# A helical minibinder against a Chromatiaceae acyltransferase

The chemical problem at this site was how to cover a surface that is oily and charged at once. On the target, an acyltransferase from Chromatiaceae (possibly just one domain of it), helices present leucines and an isoleucine among arginines and glutamates, next to a loop with exposed backbone. A partner has to bury the hydrocarbon without leaving polar groups stranded. The starting point was a 66-residue minibinder with two helices.

Target sequence: MSGDIDRRMFRLGQDAGRRTLARSPEIAAISADMAAQARRELLIHDPRLEAALYDQIPFLEAVRRLALARPGFCVRVLLFDPRAATQVGHRLIELARRLTSRVTIRRVADEDQERLDAFLIVDETGYVHRPLAERMEAIADYANPRDARRMRQDFERLWERGSVDAELRQLFI

Starting binder: MVDEDEEGYSEEDRKILEWWRRMLELYDELKRATGKWAEDNGGVSSDEVFRYFRKLKAKLFRGLDR

Structure prediction before any mutation:
């Protein structure tokens, strides 16, 4: 009997090393695996809120589990066009509508939309970064607190200038 | 059916878990029914498909939150 009962690919905060990913299924699997290990927060910046990564059951399960385990705005999402994501039925948006005190979505300010990368940050510890959001090429690192915190500072600056779109405001009624 | 996420959860959290399961089921039906409608009405624009999707979603999801 093998001792391989751990479904994890790598361990958040322990398995340091930049991993280059060039295929959508690999990026989706790493994103979901890293997100499932979150204990404090999940931060997503993605211009289109790429459904191939964030509208996948394993990733949505990771968000739900963290949101139920942590009060407050533990999952925050920045995107460029909330109405487009809503129109295609993106389930992360539906989760935000149900868990309005835990999962929050903002639109990136127009002047900040020149930044065209996408990134997921987990617990100020790990990240998945796509230098161009429209391409499925990513760098992931499960344990790089220095880079994760730098990216988090970028996220916070974008977040502070972001807005709740009219479509998203209906989530609070 | 009881899953591992219910252990230690409040009654409010258990309602969220039930909502989650039902939401996933309704979304599967919504996508399937919208796809069938678009197929049955060949030549419809994407705007028409999205309008049908939104109308059906409002109907199906009305009972989800009660």
């Amino acid at each position: 009997m093998s001792g391989d009962i751990d479904r994890r690919m790598f361990r958040l905060g322990q398995d340091a090393g930049r991993r280059t990913l060039a295929r959508s299924p690999e990026i989706a699997a790493i994103s979901a695996d890293m997100a499932a290990q979150a204990r404090r927060e999940l931060l997503i910046h993605d211009p289109r809120l790429e459904a191939a990564l964030y509208d996948q059951i394993p990733f949505l399960e990771a968000v739900r589990r963290l949101a139920l385990a942590r009060p407050g705005f533990c999952v925050r999402v920045l995107l460029f066009d909330p109405r487009a994501a809503t129109q295609v039925g993106h389930r992360l948006i539906e989760l935000a509508r149900r868990l309005t005190s835990r999962v929050t979505i903002r639109r990136v300010a127009d002047e900040d939309q020149e930044r065209l990368d996408a990134f997921l940050i987990v617990d100020e510890t790990g990240y998945v970064h796509r230098p161009l959001a429209e391409r499925m090429e990513a760098i992931a690192d499960y344990a790089n607190p220095r880079d994760a915190r730098r990216m988090r500072q970028d996220f916070e600056r974008l977040w502070e200038r972001g807005s709740v779109d009219a479509e998203l405001r209906q989530l609070f009624i | 059916m009881v899953d591992e996420d219910e252990e230690g959860y409040s009654e409010e959290d258990r309602k969220i878990l039930e909502w989650w399961r039902r939401m996933l089921e309704l979304y599967d039906e919504l996508k399937r029914a919208t796809g069938k409608w678009a197929e049955d009405n060949g030549g419809v624009s994407s705007d028409e498909v999205f309008r049908y999707f939104r109308k059906l979603k409002a109907k199906l999801f009305r009972g989800l939150d009660r």

All structures and outcomes here were computed, so every statement about binding is a prediction from a modelled interface, not a measurement. A script chose the mutations, and each design was made from and compared with the best so far, the parent.

## The face of the first helix

The first design was W20F. The binder's W20 lay against target L60, E61, R64 and L95 and hydrogen-bonded to E61. Once the mutation was introduced, the predicted interaction weakened sharply, and the model could not place the binder reliably. Phenylalanine is smaller and lacks the indole NH, so it probably lost both fit and the hydrogen bond.

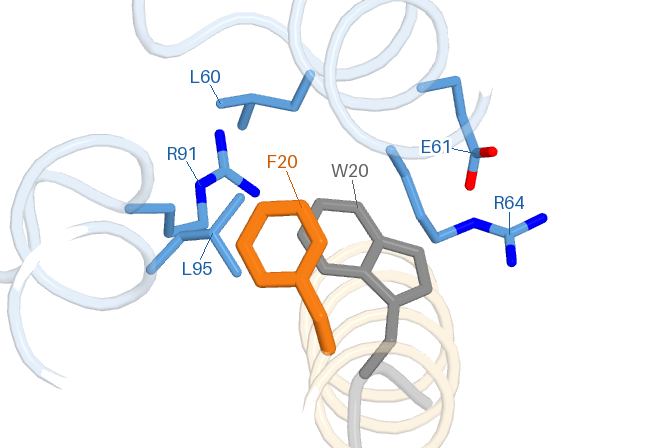
W20F beside target L60, E61, R64 and L95, with the old side chain gray, the new one orange and target residues blue, as in all close-ups. Each close-up shows one of several predicted models, with close polar atoms joined by dashes; the text follows the consensus of the predictions, so the two can differ.

I16Y+L17M+F53S changed residues that touched, respectively, target L68 and L99, target R64 and L68, and target G89. Against the parent, its predicted binding was judged far worse. No dependable complex emerged. Hydrophobic contacts on both helices had been altered together, so no single mutation could be blamed.

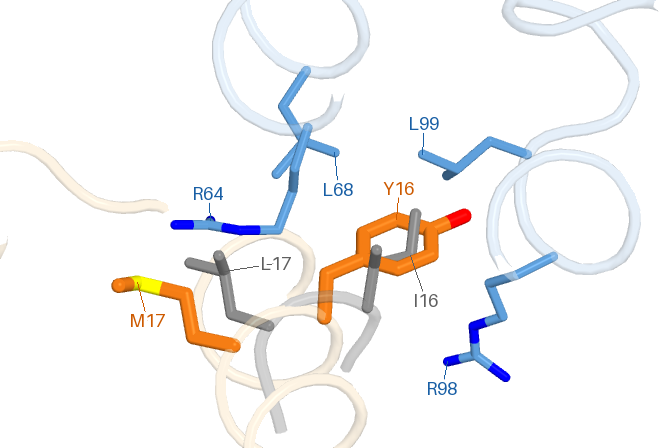
I16Y and L17M near target R64, L68, R98 and L99.

I16R changed only the isoleucine that rested on target L68 and L99. According to the prediction, it made the binder much worse at holding the target, with no trustworthy pose. A long, charged side chain probably suited those leucines poorly, especially with target R98 nearby.

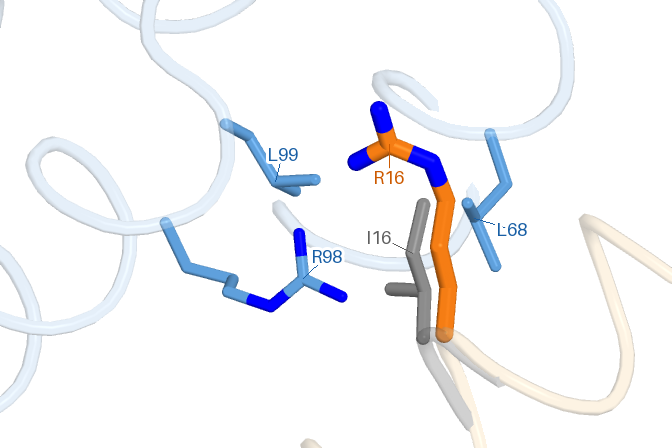
I16R laid onto the parent's pose, with target L68, R98 and L99.

W20F+L24A+Y27H combined the tryptophan mutation with changes to L24, which touched target I57, and Y27, which lay along target G89, R91 and E94 and hydrogen-bonded to E94. With these in place, the modelled interaction weakened greatly and the pose became uncertain. W20F had done as much alone, so this said little about the other two.

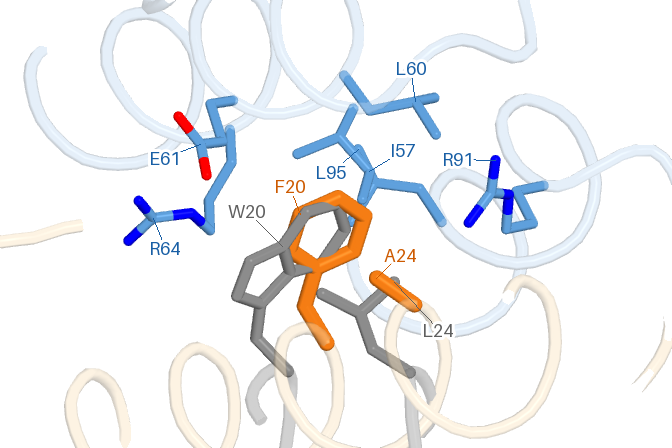
W20F and L24A among target I57, L60, E61, R64, R91 and L95.

## The rim and the second helix

In D5M+L24E+K57L, the binder's D5 had no steady contact, L24 met target I57, and K57 formed a salt bridge with target E94 while sitting near target R97. The variant's computed binding was judged far below the parent's, and its placement was unresolved. Putting a carboxylate against an isoleucine and removing a salt bridge were both plausible costs.

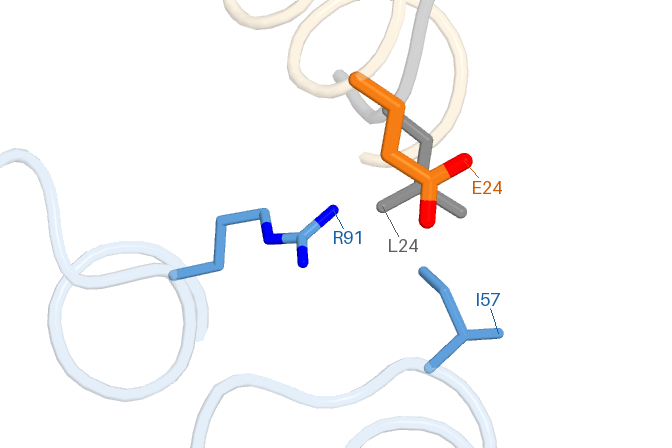
L24E superimposed on the parent's pose, near target I57 and R91.

D13Y+Y27F+F61I altered an aspartate that grazed target L68, the tyrosine bonded to target E94, and a phenylalanine with no steady contact. The prediction made this binder much worse at holding the target and gave no convincing arrangement. Losing the Y27 hydroxyl may have mattered, but its effect was not isolated.

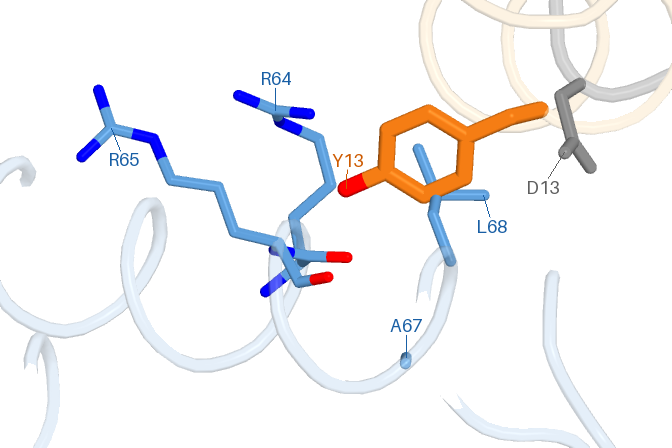
D13Y laid onto the parent's pose, beside target R64, R65, A67 and L68.

K57H changed only the lysine paired with target E94. Once histidine was introduced, the predicted interaction weakened severely, leaving no reliable pose. Histidine is shorter and mostly neutral, and probably could not replace the salt bridge.

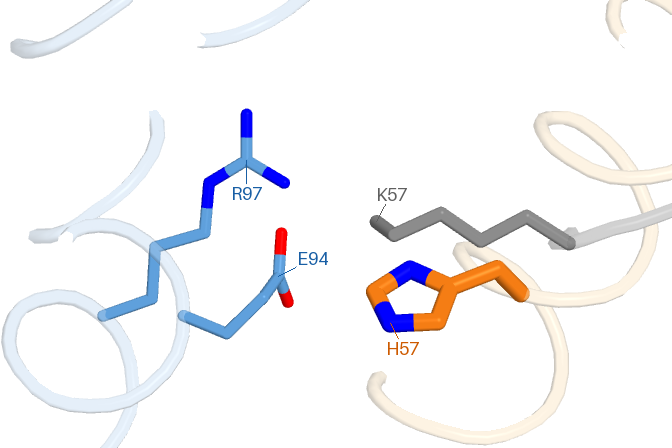
K57H placed on the parent's pose, with target E94 and R97.

K57Q put a neutral amide in place of that same partner of target E94. Its modelled binding was judged far worse than the parent's, again without a settled complex. Glutamine can donate hydrogen bonds, so together with K57H this suggested that the lysine's charge and reach outweighed any repulsion from target R97.

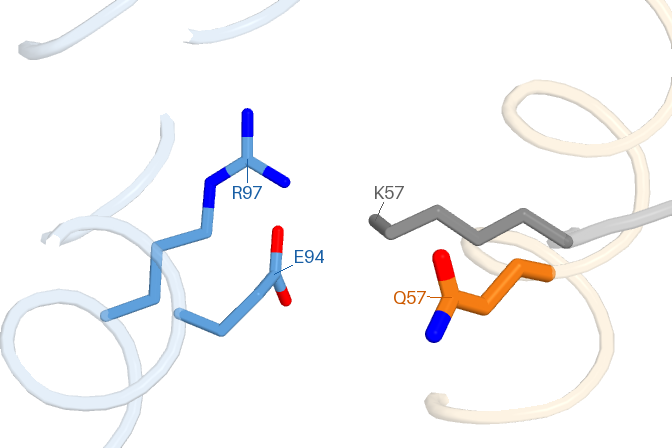
K57Q overlaid on the parent's pose, with target E94 and R97.

D13S+L17F+F61L changed the aspartate at the edge of target L68, the leucine against target R64 and L68, and F61, which had no steady partner. According to the prediction, the binder held the target far less well and could not be positioned with confidence. A rigid ring at position 17 might have crowded the target helix, though either other mutation could have contributed.

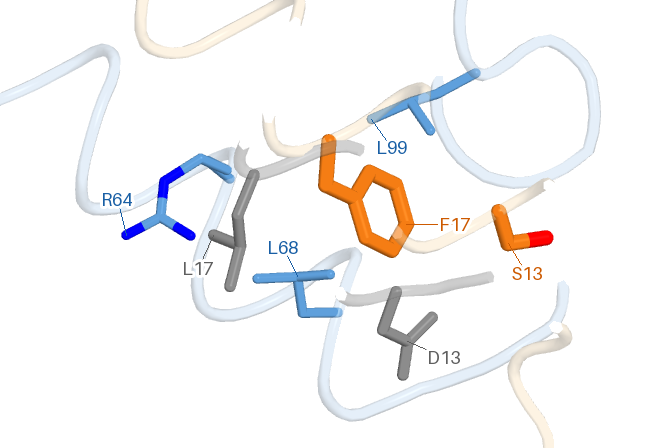
L17F and D13S near target R64, L68 and L99.

F53L replaced the ring that lay over target G89. With leucine there, the computed interaction weakened drastically, and no credible pose was found. Glycine leaves its backbone exposed, and a flat ring probably covered it better than a branched side chain could.

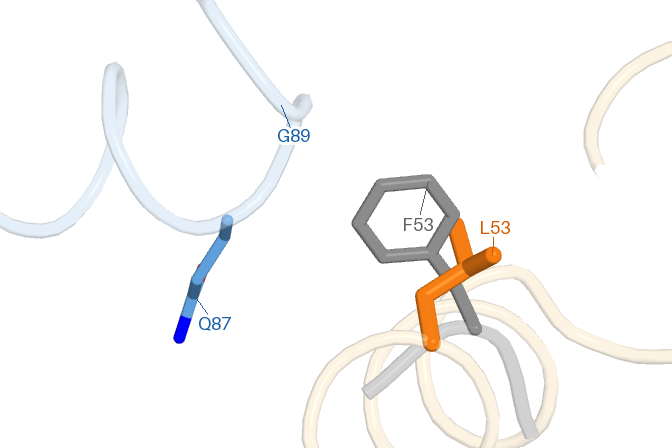
F53L laid onto the parent's pose, near target Q87 and G89.

## The N-terminal end of the first helix

D13A trimmed the aspartate that only brushed target L68. Its predicted binding was judged better, and it became the parent. The alanine still made only glancing contact. Elsewhere, the binder's D65 gained a salt bridge with target R97, while Y27 lost its hydrogen bond to target E94. Alanine may have helped by favoring the helix and removing a charge beside a leucine. The earlier tyrosine and serine here had come with other mutations and offered no clean comparison.

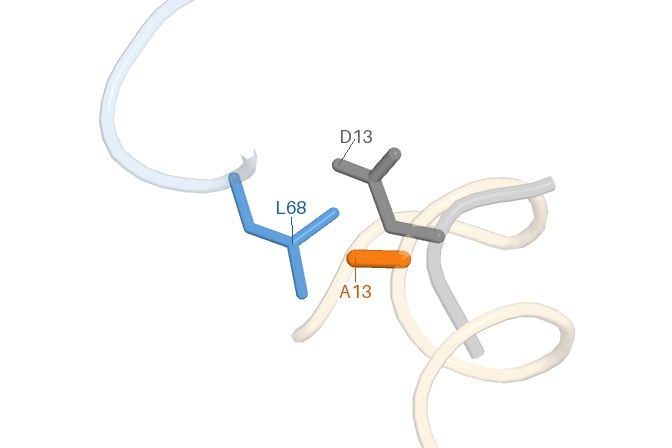
D13A beside target L68.

E12Q neutralized the neighboring glutamate, which had no steady target contact. According to the prediction, it left the binder much worse at holding the target, with its position undetermined. The contacts did not explain this, although longer-range attraction to the target's arginines may have been involved.

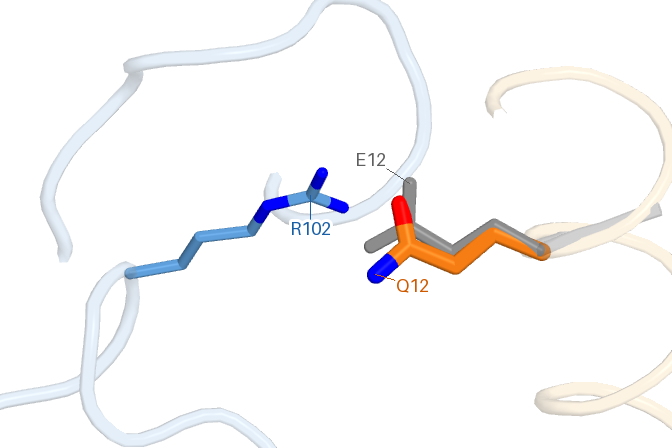
E12Q superimposed on the parent's pose, with target R102.

## Around the target's V88 loop

K31L replaced a first-helix lysine that had no steady contact. Once it was introduced, the predicted interaction weakened. The leucine found no partner either, and the binder's F53 lost its contacts with target V88 and G89. The mutation may have shifted how the helices met this loop while offering nothing in return.

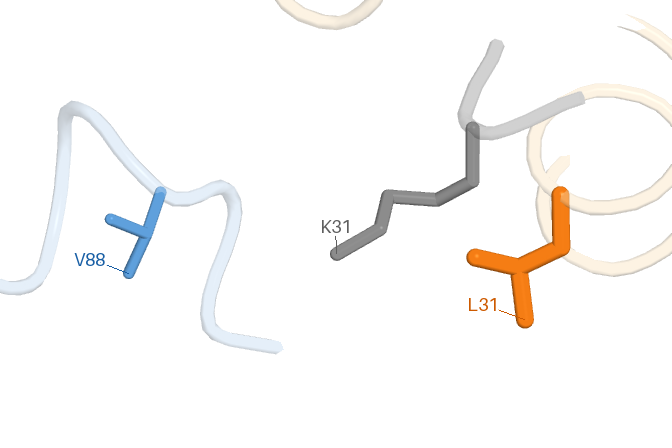
K31L near target V88.

K31Y put an aromatic ring in place of the same unengaged lysine. Its computed binding was judged better than the parent's, and it was carried forward with D13A. Y31 hydrogen-bonded to the backbone of target V88, and Y27 regained its bond to target E94, while the salt bridge from D65 to target R97 disappeared. Tyrosine probably supplied what leucine could not: a polar tip, held rigidly within reach of the loop's backbone.

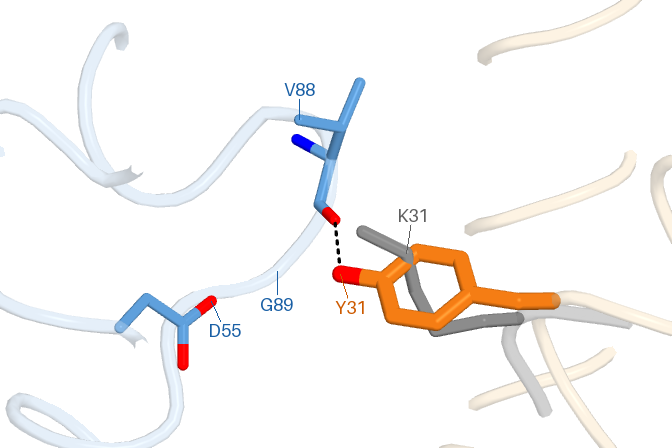
K31Y with target D55, V88 and G89.

G8N+E11P+F50A changed two residues without steady contacts and a phenylalanine that by then lay against target Q87 and V88. The prediction made this binder better at holding the target, and it became the parent. N8 and P11 made no steady contacts, and A50 touched only target Q87. The binder's Y9 now met target L68, and Y27 added a hydrogen bond to the backbone of target H90. Proline often suits the first turn of a helix, and a smaller residue at 50 may have let the loop settle closer, but the credit could not be divided.

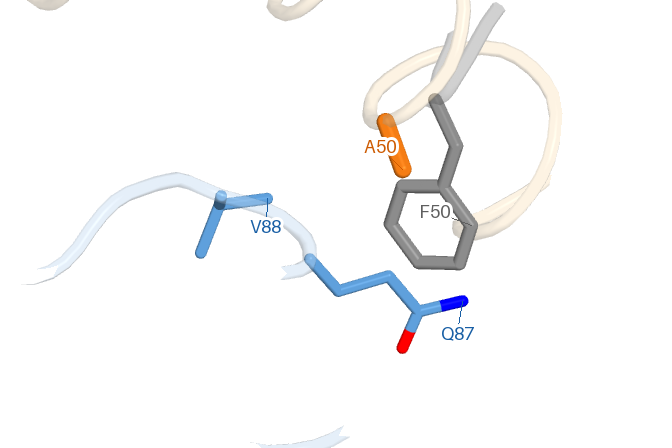
F50A next to target Q87 and V88.

## The flanks near target L99 and E94

I16V shortened the isoleucine against target L68 and L99. With valine introduced, the modelled interaction stayed about the same, and the parent was kept. V16 retained both leucines and also touched target R98, while the binder's D5 and Y9 reached target A69. Unlike arginine, valine preserved a compact, branched hydrocarbon, which seemed to be what this patch required.

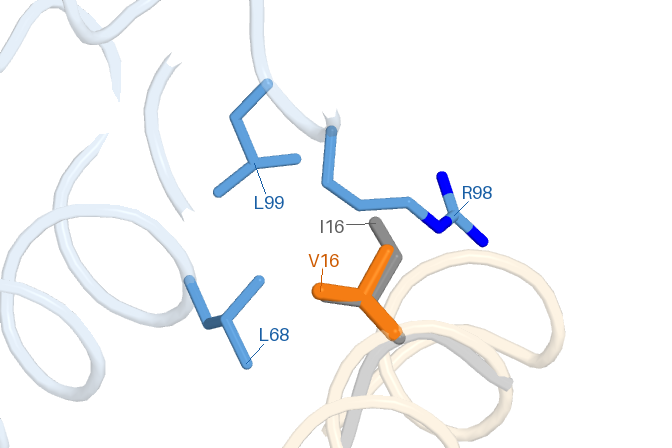
I16V with target L68, R98 and L99.

F61Q replaced a second-helix ring that now just skimmed target E94. Its predicted binding was judged far worse than the parent's, and no reliable complex was obtained. So slight a contact hardly explained the loss, and the ring may instead have supported the binder's own fold. Both earlier designs that changed F61 had also fared badly, though they carried other mutations.

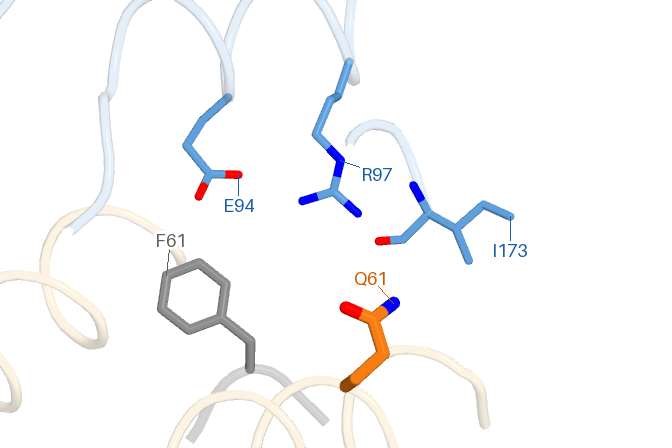
F61Q laid onto the parent's pose, near target E94, R97 and I173.

G63N altered a second-helix glycine with no steady contact. According to the prediction, it made the binder no better or worse at holding the target, and it was not kept. The asparagine also stayed clear of the target, which probably explained the indifference.

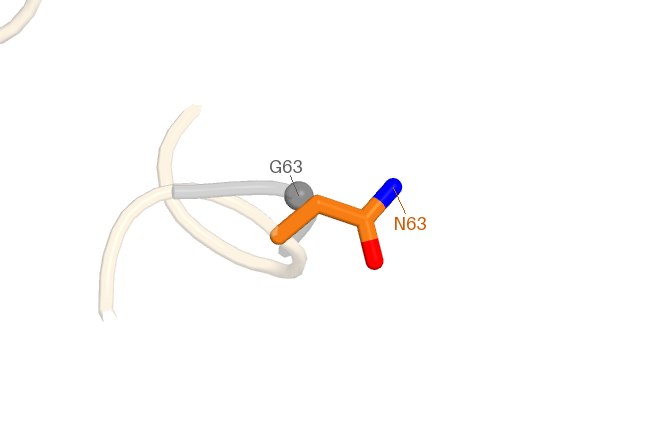
G63N, with no target residue close enough to be drawn.

## What this target wanted

The best design overall carried G8N+E11P+D13A+K31Y+F50A. Its predicted binding was far better than that of the start, and its interface was modelled with confidence.

Final binder: MVDEDEENYSPEARKILEWWRRMLELYDELYRATGKWAEDNGGVSSDEVARYFRKLKAKLFRGLDR

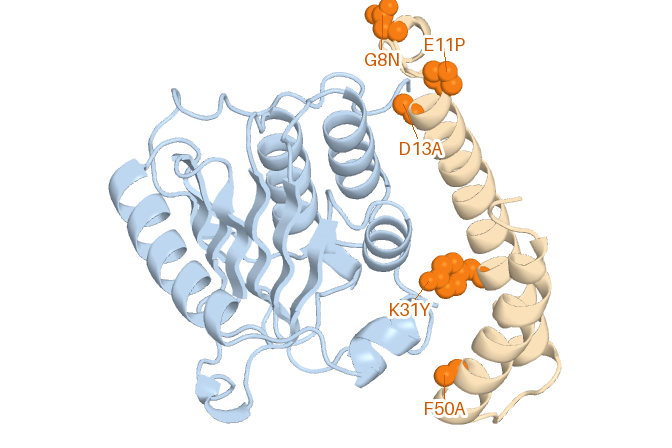
The whole final complex, with the target pale blue, the binder pale orange and side chains that differ from the start as orange spheres.

Along the target's helices, the predictions favored tryptophan at binder position 20, covering target L60, R64 and L95 while bonding to E61, and isoleucine or valine at 16, against target L68 and L99. The binder's Y9, L17, W19, M23 and L24 completed this nonpolar face, though none was mutated alone. Target E94 was best served by lysine at binder position 57, with a hydrogen bond from Y27 alongside.

At the target's loop, the predictions favored aromatic residues: the binder's F53 over target V88 and G89, and its Y27 and Y31 bonding to the backbone of target H90 and V88. Alanine was preferred to aspartate at binder position 13, and was accommodated at 50 alongside the other mutations in that design.

The predictions argued against a smaller ring at binder position 20, arginine at 16, leucine at 31 or 53, and loss of the positive charge at 57. They also disfavored glutamine in place of the binder's E12 or F61, so a residue with little target contact was not necessarily free to change.